Human myoferlin is a protein involved in membrane fusion and repair. The target is this segment of it: IDPFTADAGHTEFTDEVYQNESRYPGGDWKPAEDTYTDANGDKAASPSELTCPPGWEWEDDAWSYDINRAVDEKGWEYGITIPPDHKPKSWVAAEKMYHTHRRRRLVRKRKKDLTQTASSTAR

The site is a group of loops bearing aromatic, aliphatic and lysine side chains. The binder is a nanobody, which starts as: QVQLQESGGGLVQAGGSLRLSCAVSGIIVSDSILYWYRQAPGKQRELVAIILNDDRIEYADSAKGRFTISRDNTKNTVYLQMDNLKPEDTAVYYCNALDNGAFYWGQGTQVTVSS

Folding the sequences together gives this model.
Amino acid sequence: IDPFTADAGHTEFTDEVYQNESRYPGGDWKPAEDTYTDANGDKAASPSELTCPPGWEWEDDAWSYDINRAVDEKGWEYGITIPPDHKPKSWVAAEKMYHTHRRRRLVRKRKKDLTQTASSTAR
Amino acid sequence: QVQLQESGGGLVQAGGSLRLSCAVSGIIVSDSILYWYRQAPGKQRELVAIILNDDRIEYADSAKGRFTISRDNTKNTVYLQMDNLKPEDTAVYYCNALDNGAFYWGQGTQVTVSS
């Protein structure tokens, strides 16, 4: 295996954040109390608050919805919570009236600023 | 105080029927969202059926065409009619209610379907 191929994965990264909505069963979807979360359901920064880390630059011009998952055509997956659980334990692509939670994954690629990596030696 | 008490479970042969009842006190079933859930050994609890306070009804895929949720508002009671039972339906069945923002569980009733 080429050792330089092993380093290629460290120069690109896909950031993710989940947009969450909730409802009373049968009702209209509304932003959840924690509108943006990580994959575990823990509160995370909104896409507008996420800045590219030092040494990186955005490859994608904007955040986009990840539809390459078991989700509906708009990127949503659906779940329910049962007390004492505060988060759904599983998600499905087909909405039912009884689903009380939905989320969709937003992604944005960034790449390492090779100028800044070289700059740590040249600047 | 709110109480939900399930009954009607038991042992039944595959292809048979059972009717579960859930006697409710402390809340009014016509004002509540009512559910049946079940939990088989070693599995996560899963929804079976829901009836909203405006009588809209939905079933989980596993229950469609075989199970019927209903309520009798004069008896303050919720039912689950289970037809064409299969061994896979073996579980503890729970009645529960969502009323005025609070979620209430019954103790459960065992349903066992023999092949």

All structures and outcomes here are computed, and none is measured in an experiment. Numbering runs sequentially along each chain, not by an antibody scheme, and residues are the binder's unless marked as the target's. Each trial modifies the best design so far, the incumbent.

Problem: In CDR3, Leu98 rests against target Tyr24, which Asn100 only grazes. What do L98I and N100R do?

Solution: Predicted affinity is higher, and both changes are kept. Ile98 meets target Tyr24 and Pro25, while Arg100 finds no lasting partner. Elsewhere, Arg45 gains a salt bridge to target Asp85 and Phe103 reaches target Tyr24, though Ile33 and Trp105 lose packing. Isoleucine's earlier branch may fit the two neighbouring rings better.

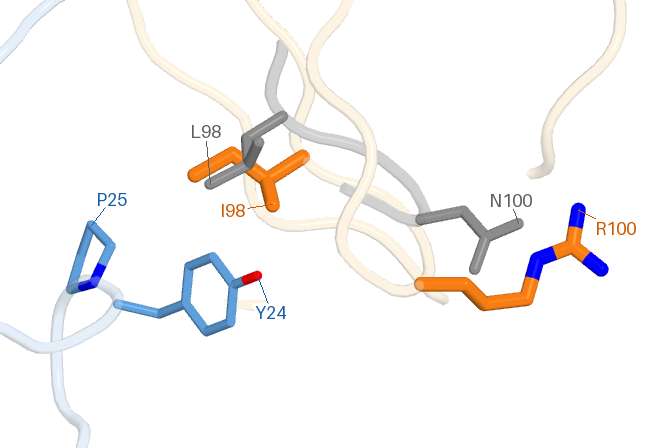
L98I and N100R, with old side chains gray, new ones orange, and target Tyr24 and Pro25 blue. Here and below, any dashes link polar atoms that lie close in one sampled model; only those that persist from model to model count as bonds in the text.

Problem: In CDR2, Arg56 lies against target Met97, and Ile57 brushes it. How do R56P and I57L fare?

Solution: They come out far behind in the prediction, with no reliable placement on the target. Proline may distort the backbone while removing arginine's contact.

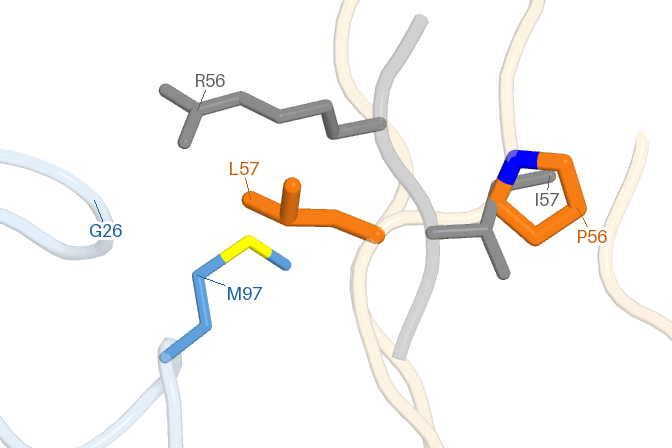
R56P and I57L, overlaid on the earlier pose, with target Gly26 and Met97.

Problem: Tyr35 in CDR1 skims target Ile82 and Pro83, while Ile98 contacts target Tyr24 and Pro25. What follows from Y35T and I98L?

Solution: Predicted affinity is much lower, and the docking becomes uncertain. Shrinking residue 35 while reverting residue 98 may loosen the fit to two target loops at once.

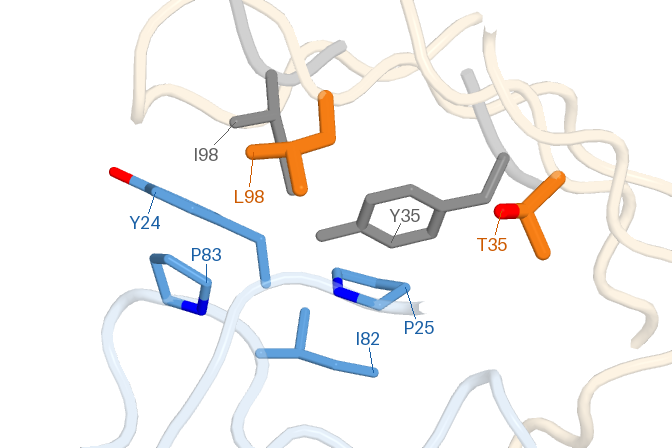
Y35T and I98L with target Tyr24, Pro25, Ile82 and Pro83.

Problem: In CDR1, Ile33 lightly touches target Pro25, as Tyr35 does target Ile82 and Pro83. What about I33D and Y35G?

Solution: The pair is predicted to weaken binding greatly, and no convincing complex emerges. Aspartate brings charge near a nonpolar ring and glycine may leave a cavity; either could be responsible.

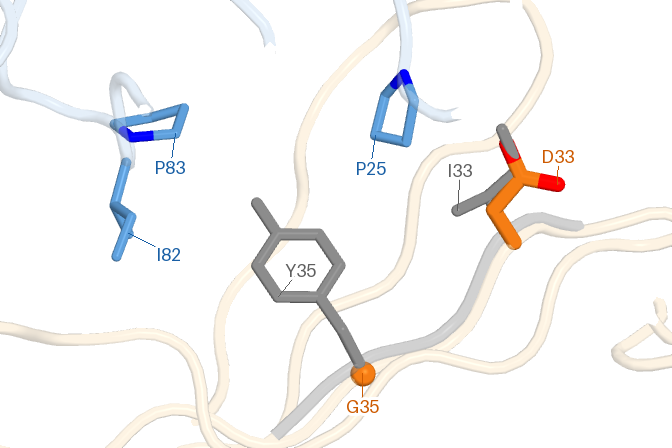
I33D and Y35G, overlaid on the earlier pose, with target Pro25, Ile82 and Pro83.

Problem: Ile98 sits on target Tyr24 and Pro25, and Ala102, also in CDR3, has no stable contact. How do I98L and A102L compare with the incumbent?

Solution: They come out behind in the prediction. Leu98 keeps only target Tyr24, and Leu102 gains no partner. The Arg45 salt bridge and Phe103's contact with target Tyr24 disappear, although Trp105 regains target Ile82. This reverses much of the first trial, suggesting that shape at position 98 matters.

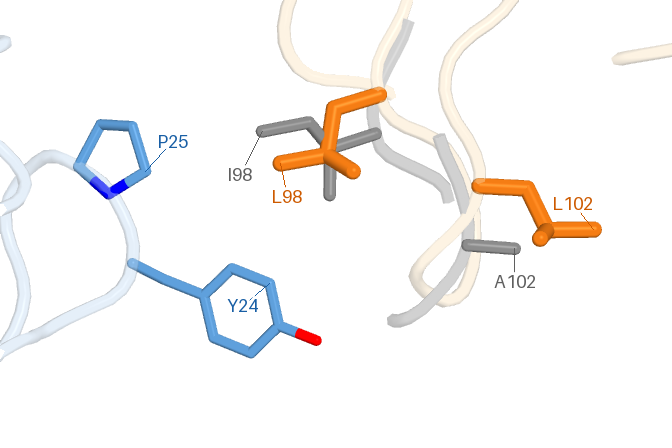
I98L and A102L with target Tyr24 and Pro25.

Problem: Ile57 grazes target Met97, and Phe103 in CDR3 touches target Tyr24 and Pro83. What is the effect of I57M and F103W?

Solution: Predicted affinity is lower. Both new residues keep the old partners, so the contacts do not explain the loss.

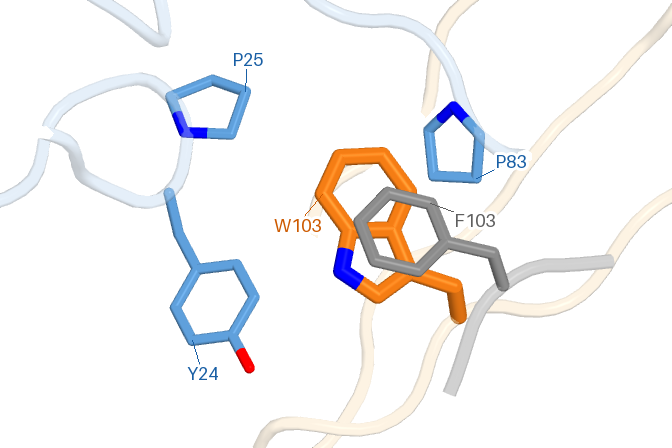
F103W with target Tyr24, Pro25 and Pro83.

Problem: Glu58 in CDR2 lies along target Lys96, Met97 and Tyr98, hydrogen bonding to that methionine's backbone. Tyr35 skims target Ile82 and Pro83. What do Y35L and E58P do?

Solution: They are predicted to weaken binding. The nanobody sits differently, with Pro58 disengaged and Leu35 just reaching target Tyr98. Proline cannot supply glutamate's hydrogen bond, which probably contributes.

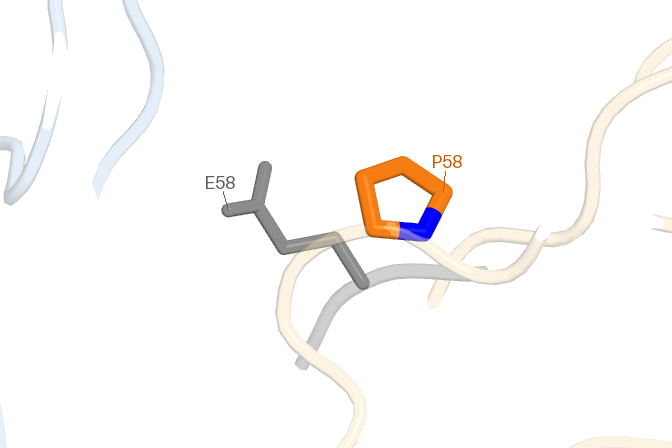
E58P, with the old binder overlaid on the new pose.

Problem: Leu52 in CDR2 spans target Pro25 and Met97, and Ile33 brushes the same proline. How do I33V and L52D fare?

Solution: Predicted affinity is far lower, and the binder has no dependable pose. The likelier cause is aspartate, whose charge is costly to bury between nonpolar side chains.

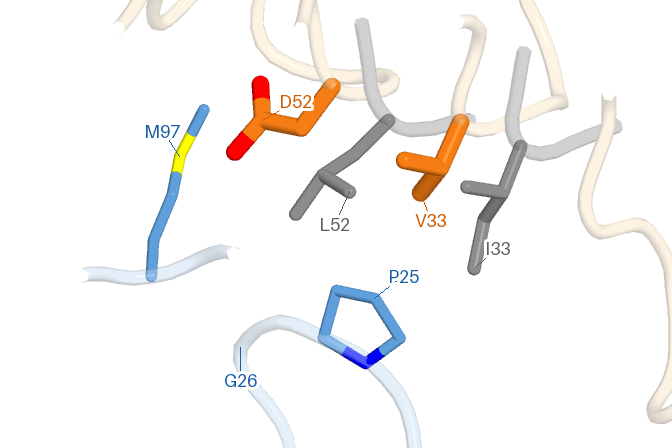
I33V and L52D with target Pro25, Gly26 and Met97.

Problem: Tyr35 lightly meets target Ile82 and Pro83, while Phe103 presses on target Tyr24 and Pro83. What happens with Y35L and F103T?

Solution: The variant falls far behind in the prediction and cannot be placed with confidence. Losing both aromatic rings may leave too little surface against these loops.

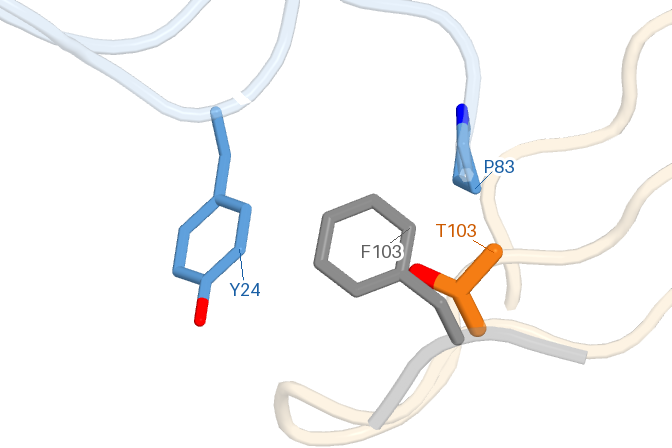
F103T with target Tyr24 and Pro83.

Problem: Glu58 contacts target Lys96, Met97 and Tyr98, and Phe103 contacts target Tyr24 and Pro83. What comes of E58D and F103Y?

Solution: Predicted affinity is about the same, so the incumbent stays. Tyr103 keeps both partners. The shorter Asp58 loses target Lys96 and the backbone hydrogen bond, so that bond appears dispensable, unless tyrosine compensates.

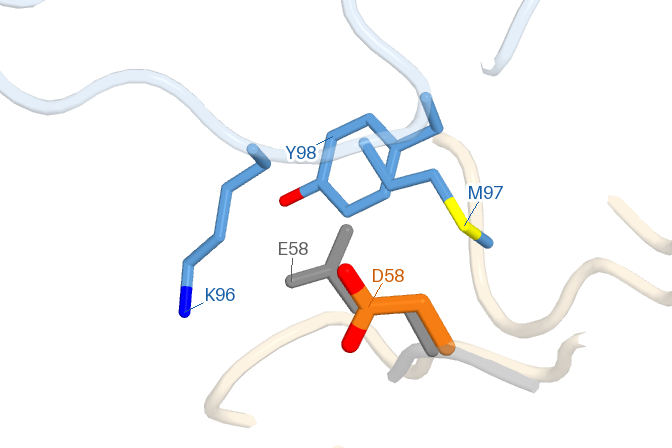
E58D with target Lys96, Met97 and Tyr98.

Problem: In CDR3, Asp99 has no lasting contact and Gly101 grazes target Tyr24. What do D99N and G101P do?

Solution: They are predicted to strengthen binding and join the incumbent. Neither adds a contact itself, but Arg100 now lies against target Tyr24. Proline may stiffen the loop in a useful shape, and removing the neighbouring negative charge may free the arginine.

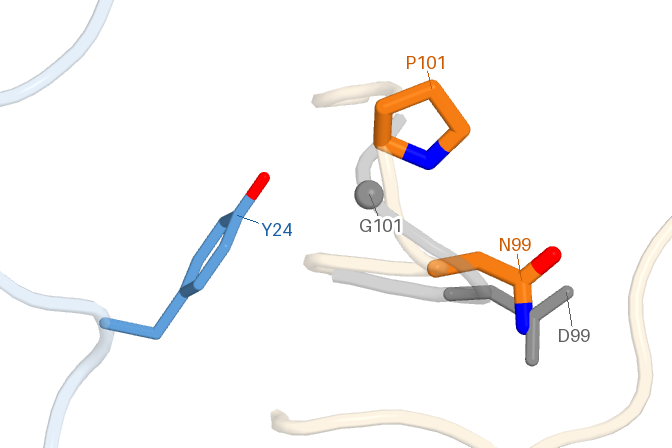
D99N and G101P with target Tyr24.

Problem: Tyr35 now skims target Thr81, Ile82 and Pro83, and Phe103 rests on target Tyr24 and Pro83. How do Y35Q and F103Y fare?

Solution: The pair comes out ahead in the prediction and is carried forward. Gln35 brushes target Pro25, and Tyr103 keeps only target Pro83. Framework Trp105 shifts from target Pro83 to target Ile82, which Arg45 leaves. F103Y made no clear difference alongside E58D, so glutamine may be what lets the surfaces settle, but neither change is tested alone.

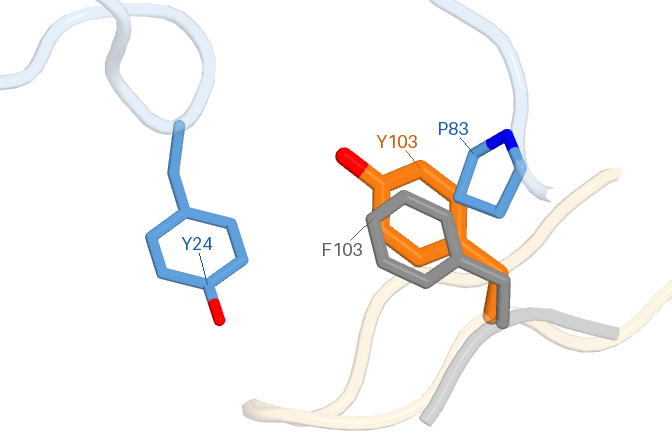
F103Y with target Tyr24 and Pro83.

Problem: Leu52 bridges target Pro25 and Met97, while Asp55 in CDR2 has no regular partner. What follows from L52V and D55G?

Solution: The prediction is essentially level, and neither change is kept. Val52 retains only target Met97, and Gly55 stays out of contact. Ile50 still covers target Pro25, which may cushion the loss.

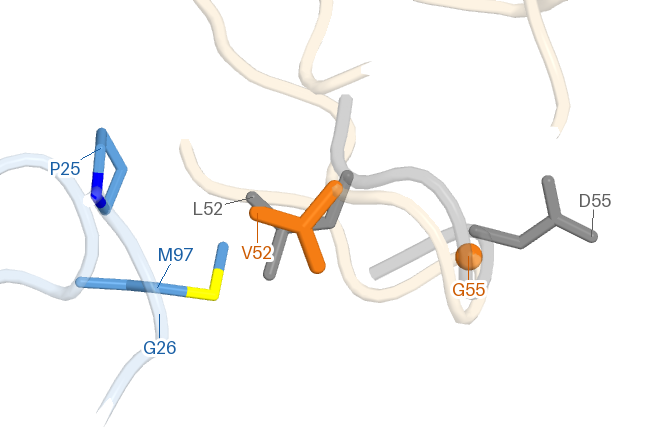
L52V and D55G with target Pro25, Gly26 and Met97.

Problem: Ile50 in CDR2 sits against target Pro25 and Tyr98, and Ile57 brushes target Met97. What about I50V and I57T?

Solution: Predicted affinity hardly moves, leaving the incumbent in place. Val50 keeps only target Tyr98, and Thr57 still grazes the methionine. Here Leu52 may provide enough cover for target Pro25.

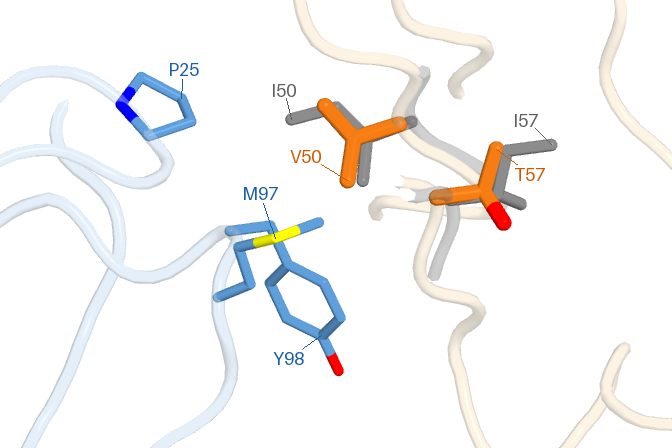
I50V and I57T with target Pro25, Met97 and Tyr98.

Problem: Ile50 and Leu52 share target Pro25 and touch target Tyr98 and Met97, respectively. What do I50V and L52V do together?

Solution: Predicted affinity is much lower. Neither valine reaches target Pro25, although Arg56 picks up target Gly26. Each shortening is tolerated in its earlier pairing, which suggests that at least one of these side chains must reach the proline.

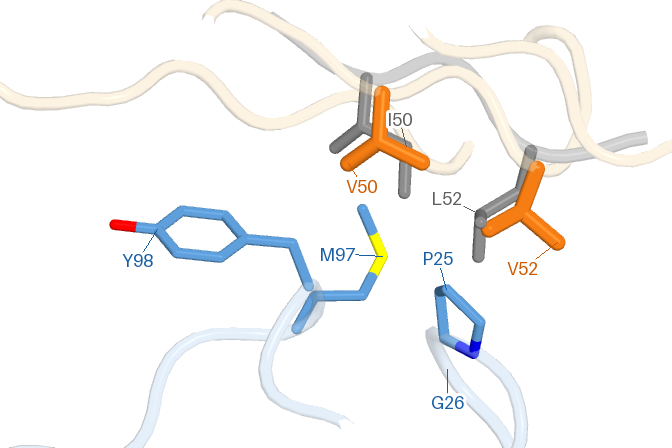
I50V and L52V with target Pro25, Gly26, Met97 and Tyr98.

Problem: Leu52 contacts target Pro25 and Met97, and Tyr59 in CDR2 just reaches target Tyr98. How do L52M and Y59R compare?

Solution: They come out behind in the prediction. The contacts are unchanged and offer no explanation, though methionine's greater flexibility could carry a cost.

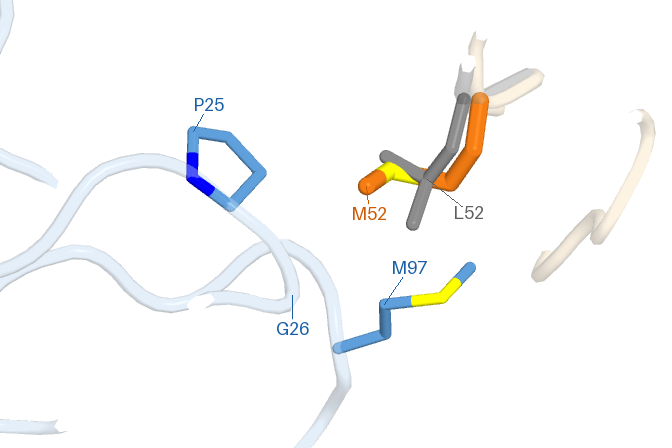
L52M with target Pro25, Gly26 and Met97.

Problem: Leu52 spans target Pro25 and Met97, while Glu58 lines target Lys96, Met97 and Tyr98. What is the effect of L52M and E58Y?

Solution: They are predicted to weaken binding sharply. Met52 loses target Met97, and Tyr58 loses target Lys96 and the backbone hydrogen bond. Tyr103 gains target Tyr24, Trp105 hydrogen bonds to the backbone of target Pro83, and Lys64 escapes the like charge of target Lys96. A poorer fit around target Met97, perhaps from the bulky tyrosine, seems to outweigh these gains.

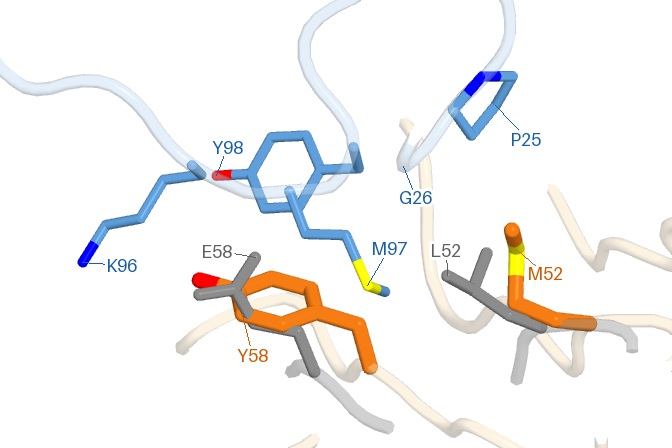
L52M and E58Y with target Pro25, Lys96, Met97 and Tyr98.

The best design is the incumbent from trial 12, carrying Y35Q, L98I, D99N, N100R, G101P and F103Y. Its predicted affinity is far higher than the starting design's, and its interface is modelled with confidence. Its sequence is: QVQLQESGGGLVQAGGSLRLSCAVSGIIVSDSILQWYRQAPGKQRELVAIILNDDRIEYADSAKGRFTISRDNTKNTVYLQMDNLKPEDTAVYYCNAINRPAYYWGQGTQVTVSS

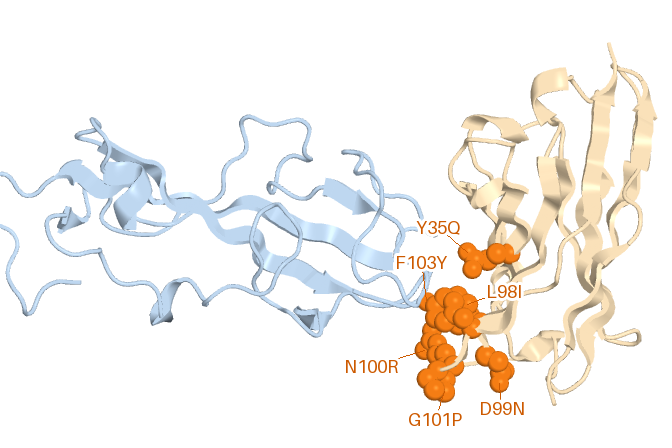
The whole final complex, with the target pale blue, the binder pale orange and the changed side chains as orange spheres.

Against this target, the predictions favor closely fitted nonpolar contacts. Ile50 and Leu52 link target Pro25 to target Tyr98 and Met97, and at least one should stay long enough to reach the proline. In CDR3, the favored combination has isoleucine at 98 against target Tyr24 and Pro25, Asn99 and Pro101 flanking an Arg100 that meets target Tyr24, and phenylalanine or tyrosine at 103 against target Pro83. Position 58 accepts glutamate or aspartate, and glutamine is the only replacement at 35 seen in an improved design. Framework Tyr37, Leu47 and Trp105, never varied here, cover target Ile80, Ile82 and Tyr98.

The predictions disfavor shortening both 50 and 52, aspartate at 33 or 52, methionine at 52, proline at 56 or 58, tyrosine at 58, leucine at 98, threonine or tryptophan at 103, and glycine, threonine or leucine at 35. Every trial pairs two changes, so each warning about a single position remains an inference.